The binder covers a largely hydrophobic patch of β-strands and adjoining loops on a 4'-phosphopantetheinyl transferase superfamily protein from Lysinibacillus mangiferihumi. The structures and outcomes described here come from a prediction model, not from experiment, and real binding may differ.

Target sequence: MKTDKNLHFNISHSGAWVVCVTHDNEIGIDIEEVKLIDLEIAKFVFSKREFQDLMNTKALRRPECFYELWTLKESFVKAIGKGLSFPFDSFSMKLDSAGWRPITENNEIYYFRQYDIDISYRMAVCTKNNNFCEEVKFLTEESLSNLMLSVYQN

Starting binder, a 65-residue minibinder: MITIQIGPRYTIAVVEDPDTGEIFFEIFLNDPDDVDDDGRPTKLLERALLEPDMVIAAKPLDPNQ

Structure prediction before any mutation:
């Protein structure tokens, strides 16, 4: 018996985290550990406008701003299914009162949600509809439980 | 539909149960001593039933770390 023939999913991993998102339509997810950045890499992957905005950010905040923007762009590219060949510097992300959106040549609308599961990470999800899961299901809760069991068994 | 991503430490699988049709998200530890006859990892760390509209986050643990 089949329970779902229209299940879309996307997976990302960085550092200690693996994340997965599911939807009944195209969906993309990206998670990245916030680390010191190489500005030459940022220059390659951001549009000229985005790179200038990053350089206008206080230097201490640039790593978190870089990965915030990177995860938004990556989630979009994964949602549209273009893969590694899609030039990340060919479009810009814009934030307005309605949220984040990509500025591309077509006018197809995409929606974004950012999740804060770990302060050292940035995580974004992109969909074609404005319908996002509110709750993150954590599978690592068993790790704390196993530690508690080990203490009792001593 | 089955997708396998191979990282240096973990293998991620999306597998369908042939009896129920349910689809699972699974994380395996890559350990050369724990593989099946096809060389696929067998040490399961995490497993979740996939349904639409889920956001799943896992911190896989190596029992030997």
């Amino acid at each position: 018996m089949k329970t779902d023939k229209n299940l879309h999913f996307n997976i990302s991993h960085s550092g200690a985290w693996v994340v997965c998102v599911t939807h009944d339509n195209e969906i993309g997810i990206d998670i990245e550990e916030v680390k010191l950045i190489d500005l030459e890499i940022a220059k390659f992957v951001f549009s000229k406008r985005e790179f200038q905005d990053l350089m206008n950010t206080k230097a201490l905040r640039r790593p978190e701003c870089f990965y915030e923007l990177w995860t938004l762009k990556e989630s979009f590219v994964k949602a549209i299914g273009k893969g590694l060949s899609f030039p990340f510097d060919s479009f810009s992300m814009k934030l307005d009162s309605a949220g984040w959106r990509p500025i591309t040549e077509n006018n197809e609308i995409y929606y974004f949600r950012q999740y804060d599961i770990d302060i050292s990470y940035r995580m974004a999800v992109c969909t074609k509809n404005n319908n996002f899961c509110e709750e993150v299901k954590f599978l690592t809760e068993e790790s704390l439980s196993n530690l508690m069991l080990s203490v009792y068994q001593n | 539909m089955i997708t396998i991503q191979i990282g240096p430490r973990y293998t991620i699988a999306v597998v369908e149960d042939p009896d129920t049709g349910e689809i699972f998200f699974e994380i395996f530890l890559n350990d050369p001593d724990d593989v099946d006859d096809d060389g696929r990892p067998t040490k399961l760390l995490e497993r979740a039933l996939l349904e639409p509209d889920m956001v799943i986050a896992a911190k896989p643990l190596d029992p030997n770390q």

Binder residues 54 to 58 form a strand whose backbone hydrogen-bonds to target V18, C20 and T22 on one side and K137 and L139 on the other. Nearby, binder I12, V14, I23 and F25 cover target L7, F9, I11, V18, C20 and L139. Edits always refer to the binder, and each design is built from and compared with the best design so far.

## Design 1: G21K and D53S

G21 has no consistent target contact. D53 hydrogen-bonds to target T22 and H23 and lies near the like charge of target D24. Predicted affinity is essentially unchanged, and the starting design is kept. S53 retains the backbone bonds to T22, while K21 forms one to target K5, and binder K59 gains a salt bridge with target D118. Relief of the repulsion may be offset by losing the H23 bond.

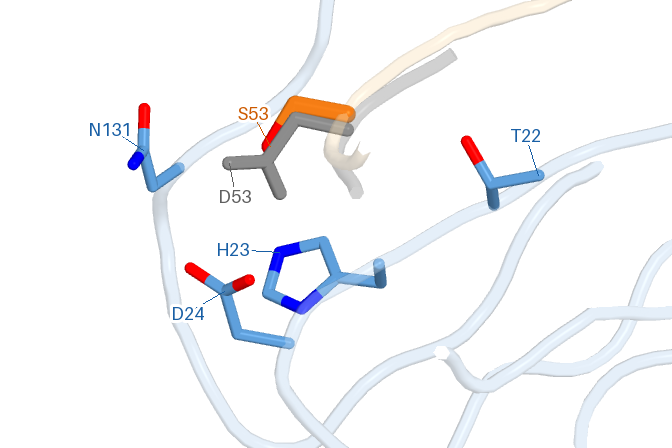
D53S beside target T22, H23 and D24, with the old side chain gray, the new one orange and target residues blue, as in all close-ups. In every panel, a dashed line is a polar contact in that particular model; some don't hold up in repeat predictions, and the text doesn't count them.

## Design 2: F25M, P52L and A57V

F25 spans target I11, V18, C20 and L139, and P52 rests on target L7. A57 lies against target W17 and F138, with backbone bonds to K137 and L139. The design comes out far behind in the prediction. The binder shifts, M25 reaches only C20, and V57 now bonds to C20 instead. L52 gains a backbone bond to target D24, but binder D53 loses its hydrogen bonds. A branched residue at 57 may disturb the strand pairing, though no edit is isolated.

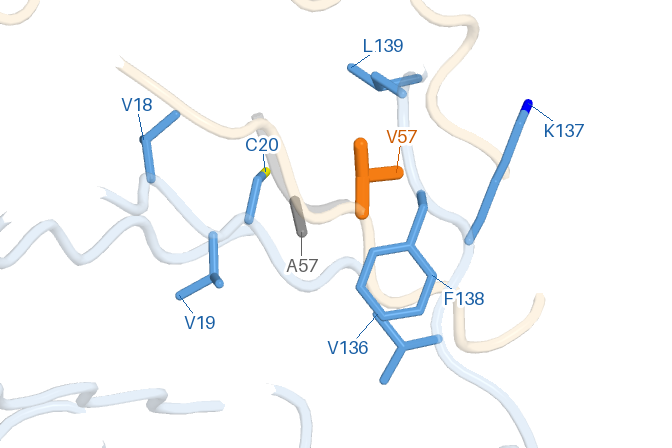
A57V among target V18, C20, K137, F138 and L139.

## Design 3: E22Q, P52F and I56F

E22 makes no regular contact, P52 touches target L7, and I56 meets target L139 while its backbone bonds to C20. The predicted effect is strongly negative, and the model cannot place the binder reliably. The rings at 52 and 56 may be too bulky, but there are no dependable contacts to test this against.

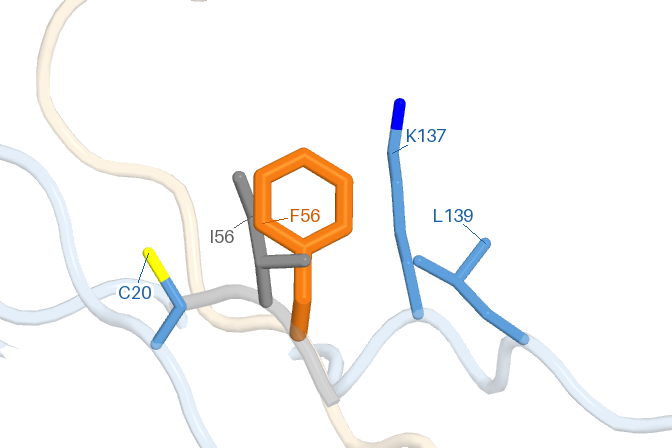
I56F with target C20, K137 and L139.

## Design 4: F25L, P52K and A58I

F25 covers its hydrophobic cluster, P52 meets target L7, and A58 touches target L139 and bonds to the V18 backbone. The design comes out level in the prediction and is not adopted. L25 keeps only C20, K52 trades L7 for a salt bridge with target D24, and I58 preserves the alanine's contacts. The new charge pair may compensate for lost hydrophobic contact.

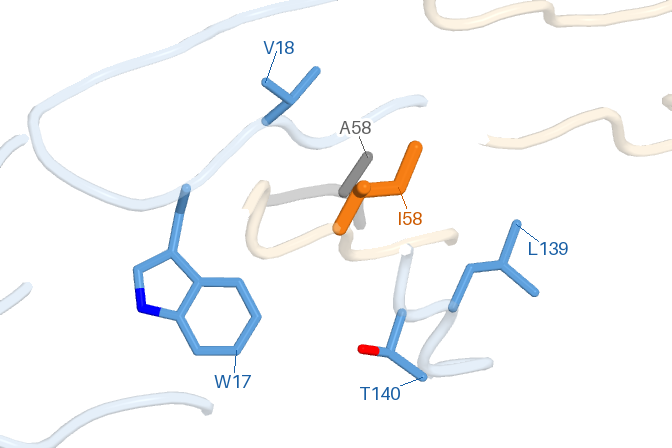
A58I near target W17, V18, L139 and T140.

## Design 5: L50T, V55W and A57R

L50 leans on target T22. V55 sits against target Y115 and V136, A57 against W17 and F138, and both bond to the K137 backbone. Predicted affinity decreases sharply, with no trustworthy binding arrangement. Tryptophan and arginine probably overfill the space along the paired strand, although L50T may contribute.

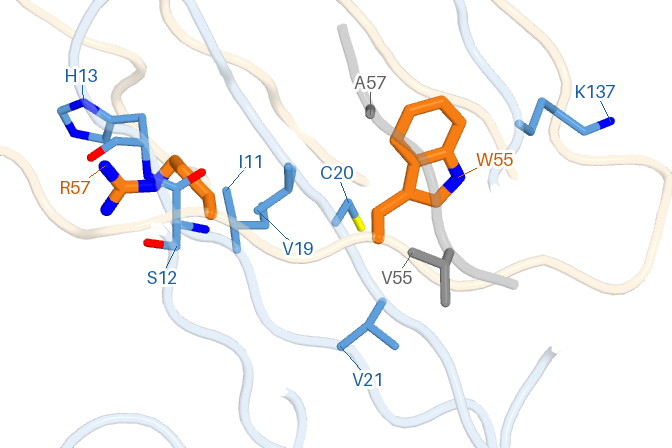
V55W and A57R, overlaid on the earlier design's pose, with target I11, H13, V19, C20, V21 and K137.

## Design 6: I12L, V14I and G21R

I12 touches target I11 and V18, V14 touches target F9, and G21 is unengaged. This design comes out behind in the prediction. L12 loses I11, which I14 picks up, and R21 only grazes target D4. Binder A48 also loses target L139, while binder K59 gains a backbone bond to it. These small exchanges do not clearly explain the decline.

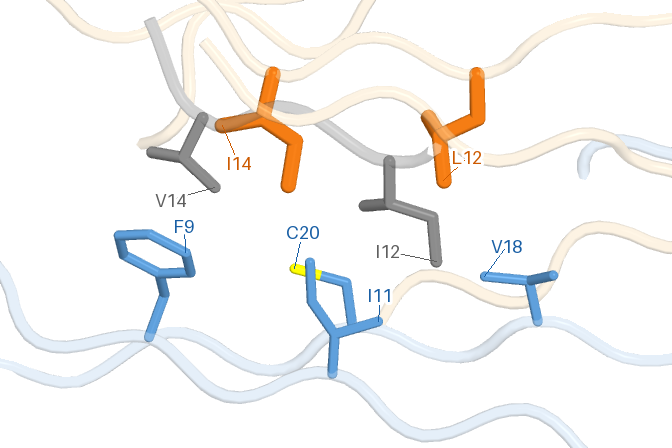
V14I and I12L against target F9, I11, V18 and C20.

## Design 7: Q5E, G7Q and D53G

Neither Q5 nor G7 has a lasting contact, while D53 bonds to target T22 and H23 close to D24. Predicted affinity increases, and all three edits are carried forward. E5 reaches target I11, and Q7 lies against target H13 and hydrogen-bonds to it. G53 keeps the backbone bonds to T22, and binder P52 now meets target D24. Removing the acid is unlikely to be the whole explanation, since design 1 did so without gain. The new contacts or glycine's backbone freedom may help.

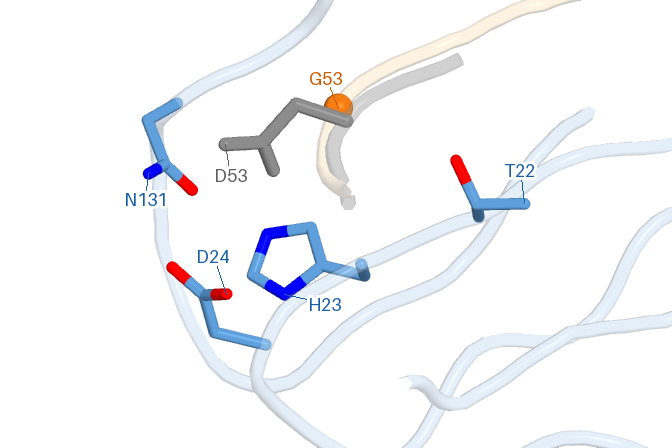
D53G next to target T22, H23 and D24.

## Design 8: L50E

In the best design so far, L50 rests against target C20 and T22. The predicted effect of this single edit is large and negative, leaving the binder's position uncertain. Glutamate probably removes useful nonpolar contact and puts a charge where water cannot easily reach it.

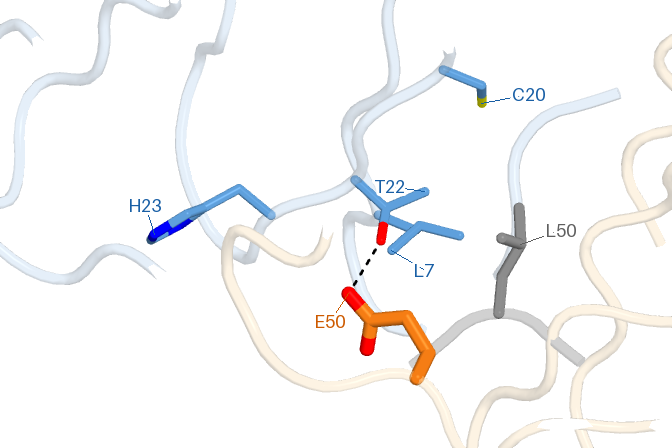
L50E with target L7, C20, T22 and H23.

## Design 9: T3V and F25L

T3 contacts target M1 and F9, and F25 contacts target I11, V18, C20 and L139. Predicted affinity stays about the same, so neither edit is kept. V3 has no persistent partner, L25 merely brushes I11 and C20, and binder I4 picks up M1. As in design 4, leucine appears tolerable at 25 despite covering less surface.

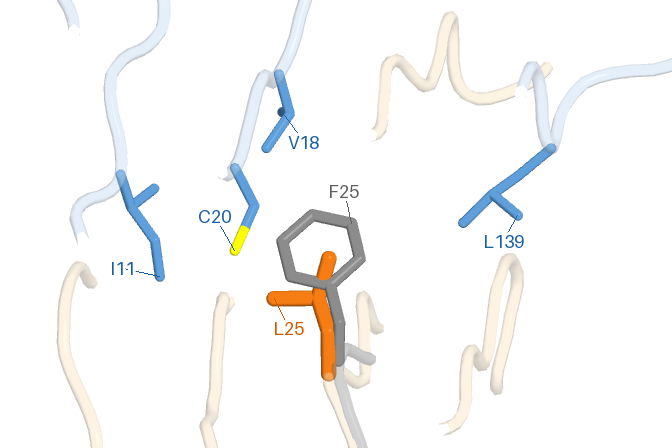
F25L facing target I11, V18, C20 and L139.

## Design 10: I2L

I2, in the binder's first strand, does not reliably reach the target. The edited design comes out ahead in the prediction and becomes the best design so far. L2 settles against target F9, although binder E5 loses target I11. Leucine branches farther from the backbone than isoleucine, which may let it fit against the aromatic ring.

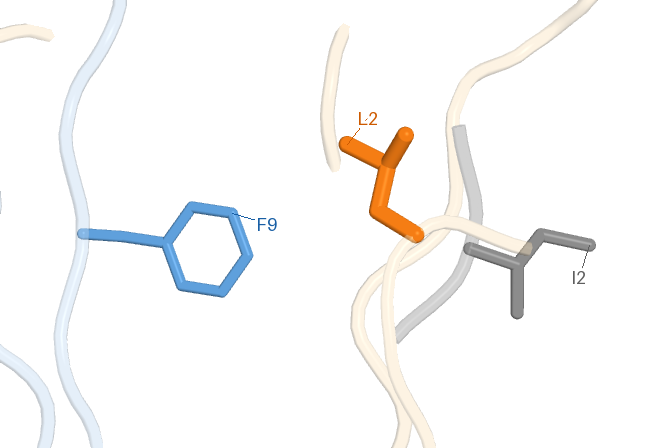
I2L beside target F9.

## Design 11: Q7M and P52H

Q7 hydrogen-bonds to target H13, and P52 now nestles among target L7, H23 and D24. Predicted affinity decreases greatly, and the model finds no convincing placement. Methionine cannot reproduce the glutamine's bond, and histidine may crowd the loop at 52. Their separate effects are unknown.

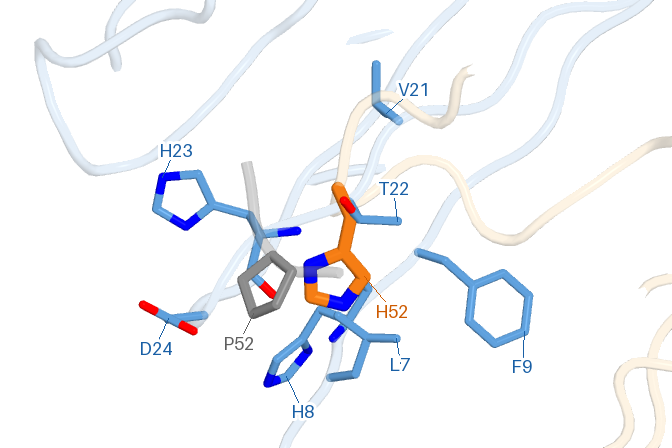
P52H, overlaid on the earlier design's pose, with target L7, T22, H23 and D24.

## Design 12: G21H and P52Y

G21 lightly touches target K5, while P52 meets target L7, H23 and D24. The design falls far behind in the prediction, without a reliable complex. Phenylalanine, histidine and tyrosine at 52 all accompany this result, whereas lysine is tolerated. An aromatic ring may therefore suit this turn poorly, though it is never tried alone.

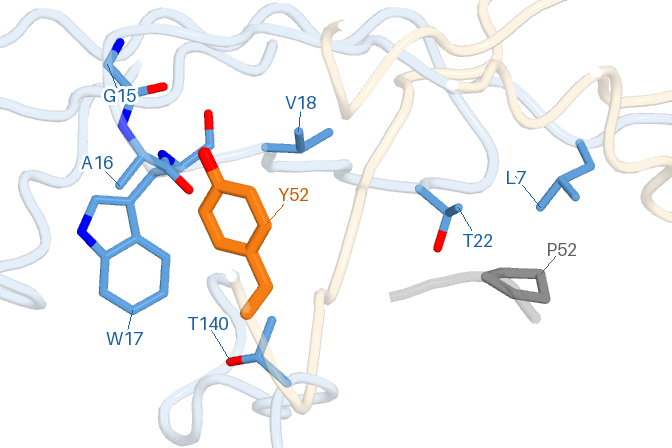
P52Y, overlaid on the earlier design's pose, with target residues including L7 and T22.

## Design 13: Q7G and E46R

Q7 bonds to target H13, and E46 lies along target L139 and T140. The predicted effect is neutral, and the edits are set aside. G7 loses the H13 contact. R46 keeps both neighbours, adds target E141 and hydrogen-bonds to the L139 backbone. Either these changes cancel, or the bond from Q7 contributes little.

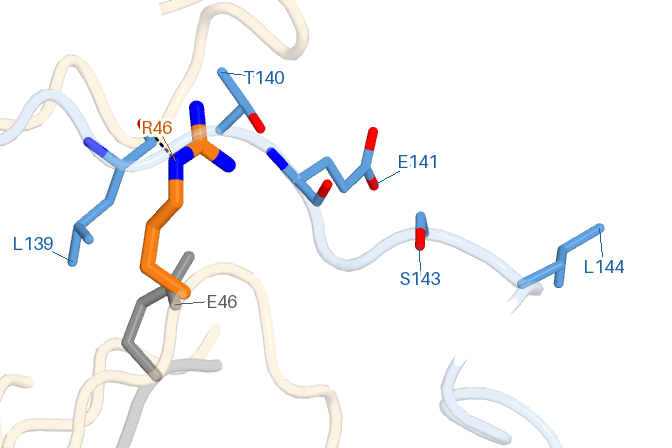
E46R near target L139, T140 and E141.

## Design 14: Q7N, L50I and E51F

Q7 engages target H13, L50 covers target C20 and T22, and the backbone of E51 bonds to T22. Predicted affinity decreases. The shorter N7 scarcely reaches H13, I50 exchanges C20 for target L7, and F51 keeps the backbone bond. Binder T3, Y10 and I12 lose target F9, V18 and H13, respectively. This wider loosening may explain the decline, but cannot be assigned to one edit.

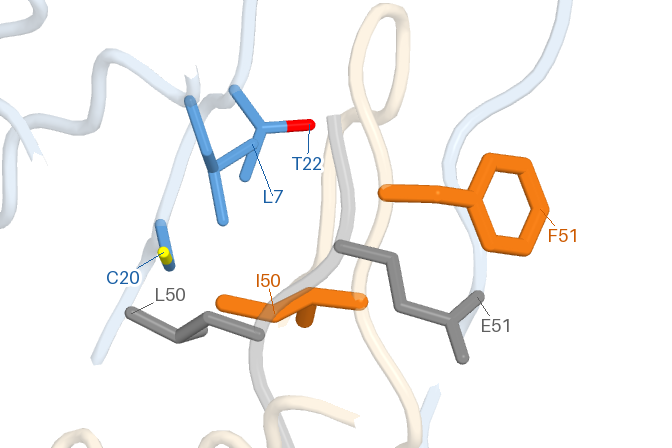
L50I and E51F with target L7, C20 and T22.

## Design 15: T3F and R47L

T3 touches target F9, and R47 has no stable partner on the target. The predicted effect is positive, and both edits join the best design so far. F3 covers F9 and I11. L47 meets L144, L147 and M148 on a target helix, and binder L44 also reaches L144. Both edits plausibly bury more hydrophobic surface, though their shares cannot be separated.

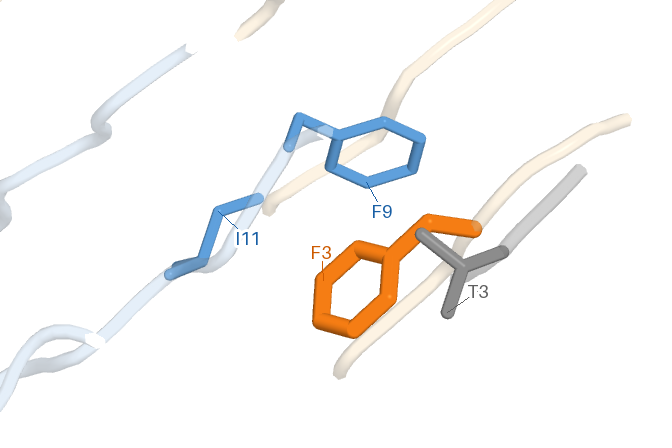
T3F against target F9 and I11.

## Design 16: F25R

F25 still sits amid target I11, V18, C20 and L139. With this edit alone, predicted affinity decreases steeply and no dependable complex emerges. Since leucine is tolerated here, the likely cause is less the missing ring than a long, charged side chain forced into nonpolar surroundings.

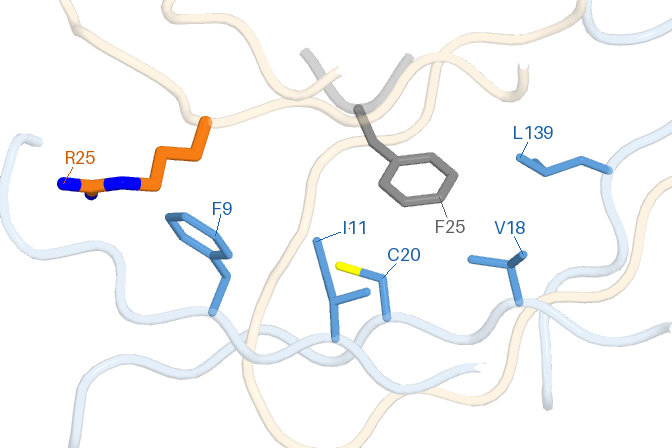
F25R, overlaid on the earlier design's pose, among target F9, I11, V18, C20 and L139.

## Design 17: L45F, E51M and I56H

L45 grazes target L144, and E51 bonds through its backbone to target T22. I56 touches target L139 and bonds to C20. The design comes out far behind in the prediction, and the binder moves on the target. F45 meets target E141, M51 hardly reaches T22, and H56 keeps the C20 bond but turns from L139 to K137. Binder L47 loses target L144 and M148, and binder P52 loses L7. As in design 3, a ring at 56 may fit poorly, but the other edits could be responsible.

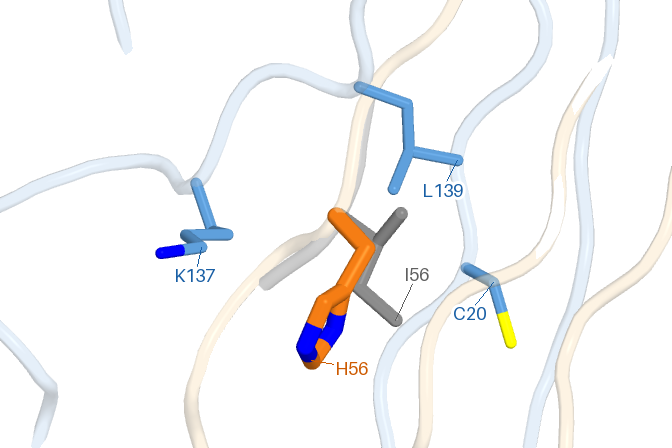
I56H with target C20, K137 and L139.

## What the target favors

The best design overall is design 15, which carries I2L, T3F, Q5E, G7Q, R47L and D53G. It comes out far ahead of the start in the prediction, with a confidently modelled interface.

Final sequence: MLFIEIQPRYTIAVVEDPDTGEIFFEIFLNDPDDVDDDGRPTKLLELALLEPGMVIAAKPLDPNQ

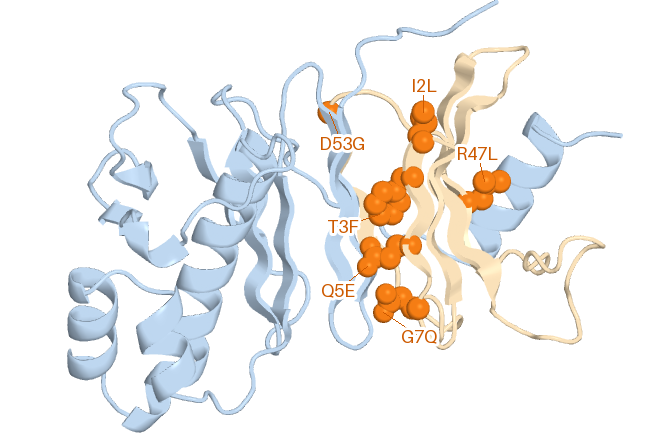
The final complex, with the target pale blue, the binder pale orange and side chains that differ from the start shown as orange spheres.

The predictions favor an intact binder strand at 54 to 58, paired with the target backbone on both sides, with compact nonpolar residues at V55, I56 and A57. Around it, they favor hydrophobic cover: phenylalanine or leucine at 25 for the cluster around target C20, leucine at 50 for C20 and T22, L2 and F3 for target F9 and I11, and L47 for the helix bearing L144, L147 and M148.

Polar residues fit at the margin, where binder E5 and Q7 both hydrogen-bond to target H13 in the final model, although the benefit of these bonds is not isolated. P52 and G53 suit the turn beside target T22 to D24. The clearest things to avoid, according to the predictions, are arginine at 25 and glutamate at 50, each strongly unfavorable on its own. Aromatic rings at 52 and larger side chains at 55 to 57 also appear unfavorable, on evidence from combined edits only.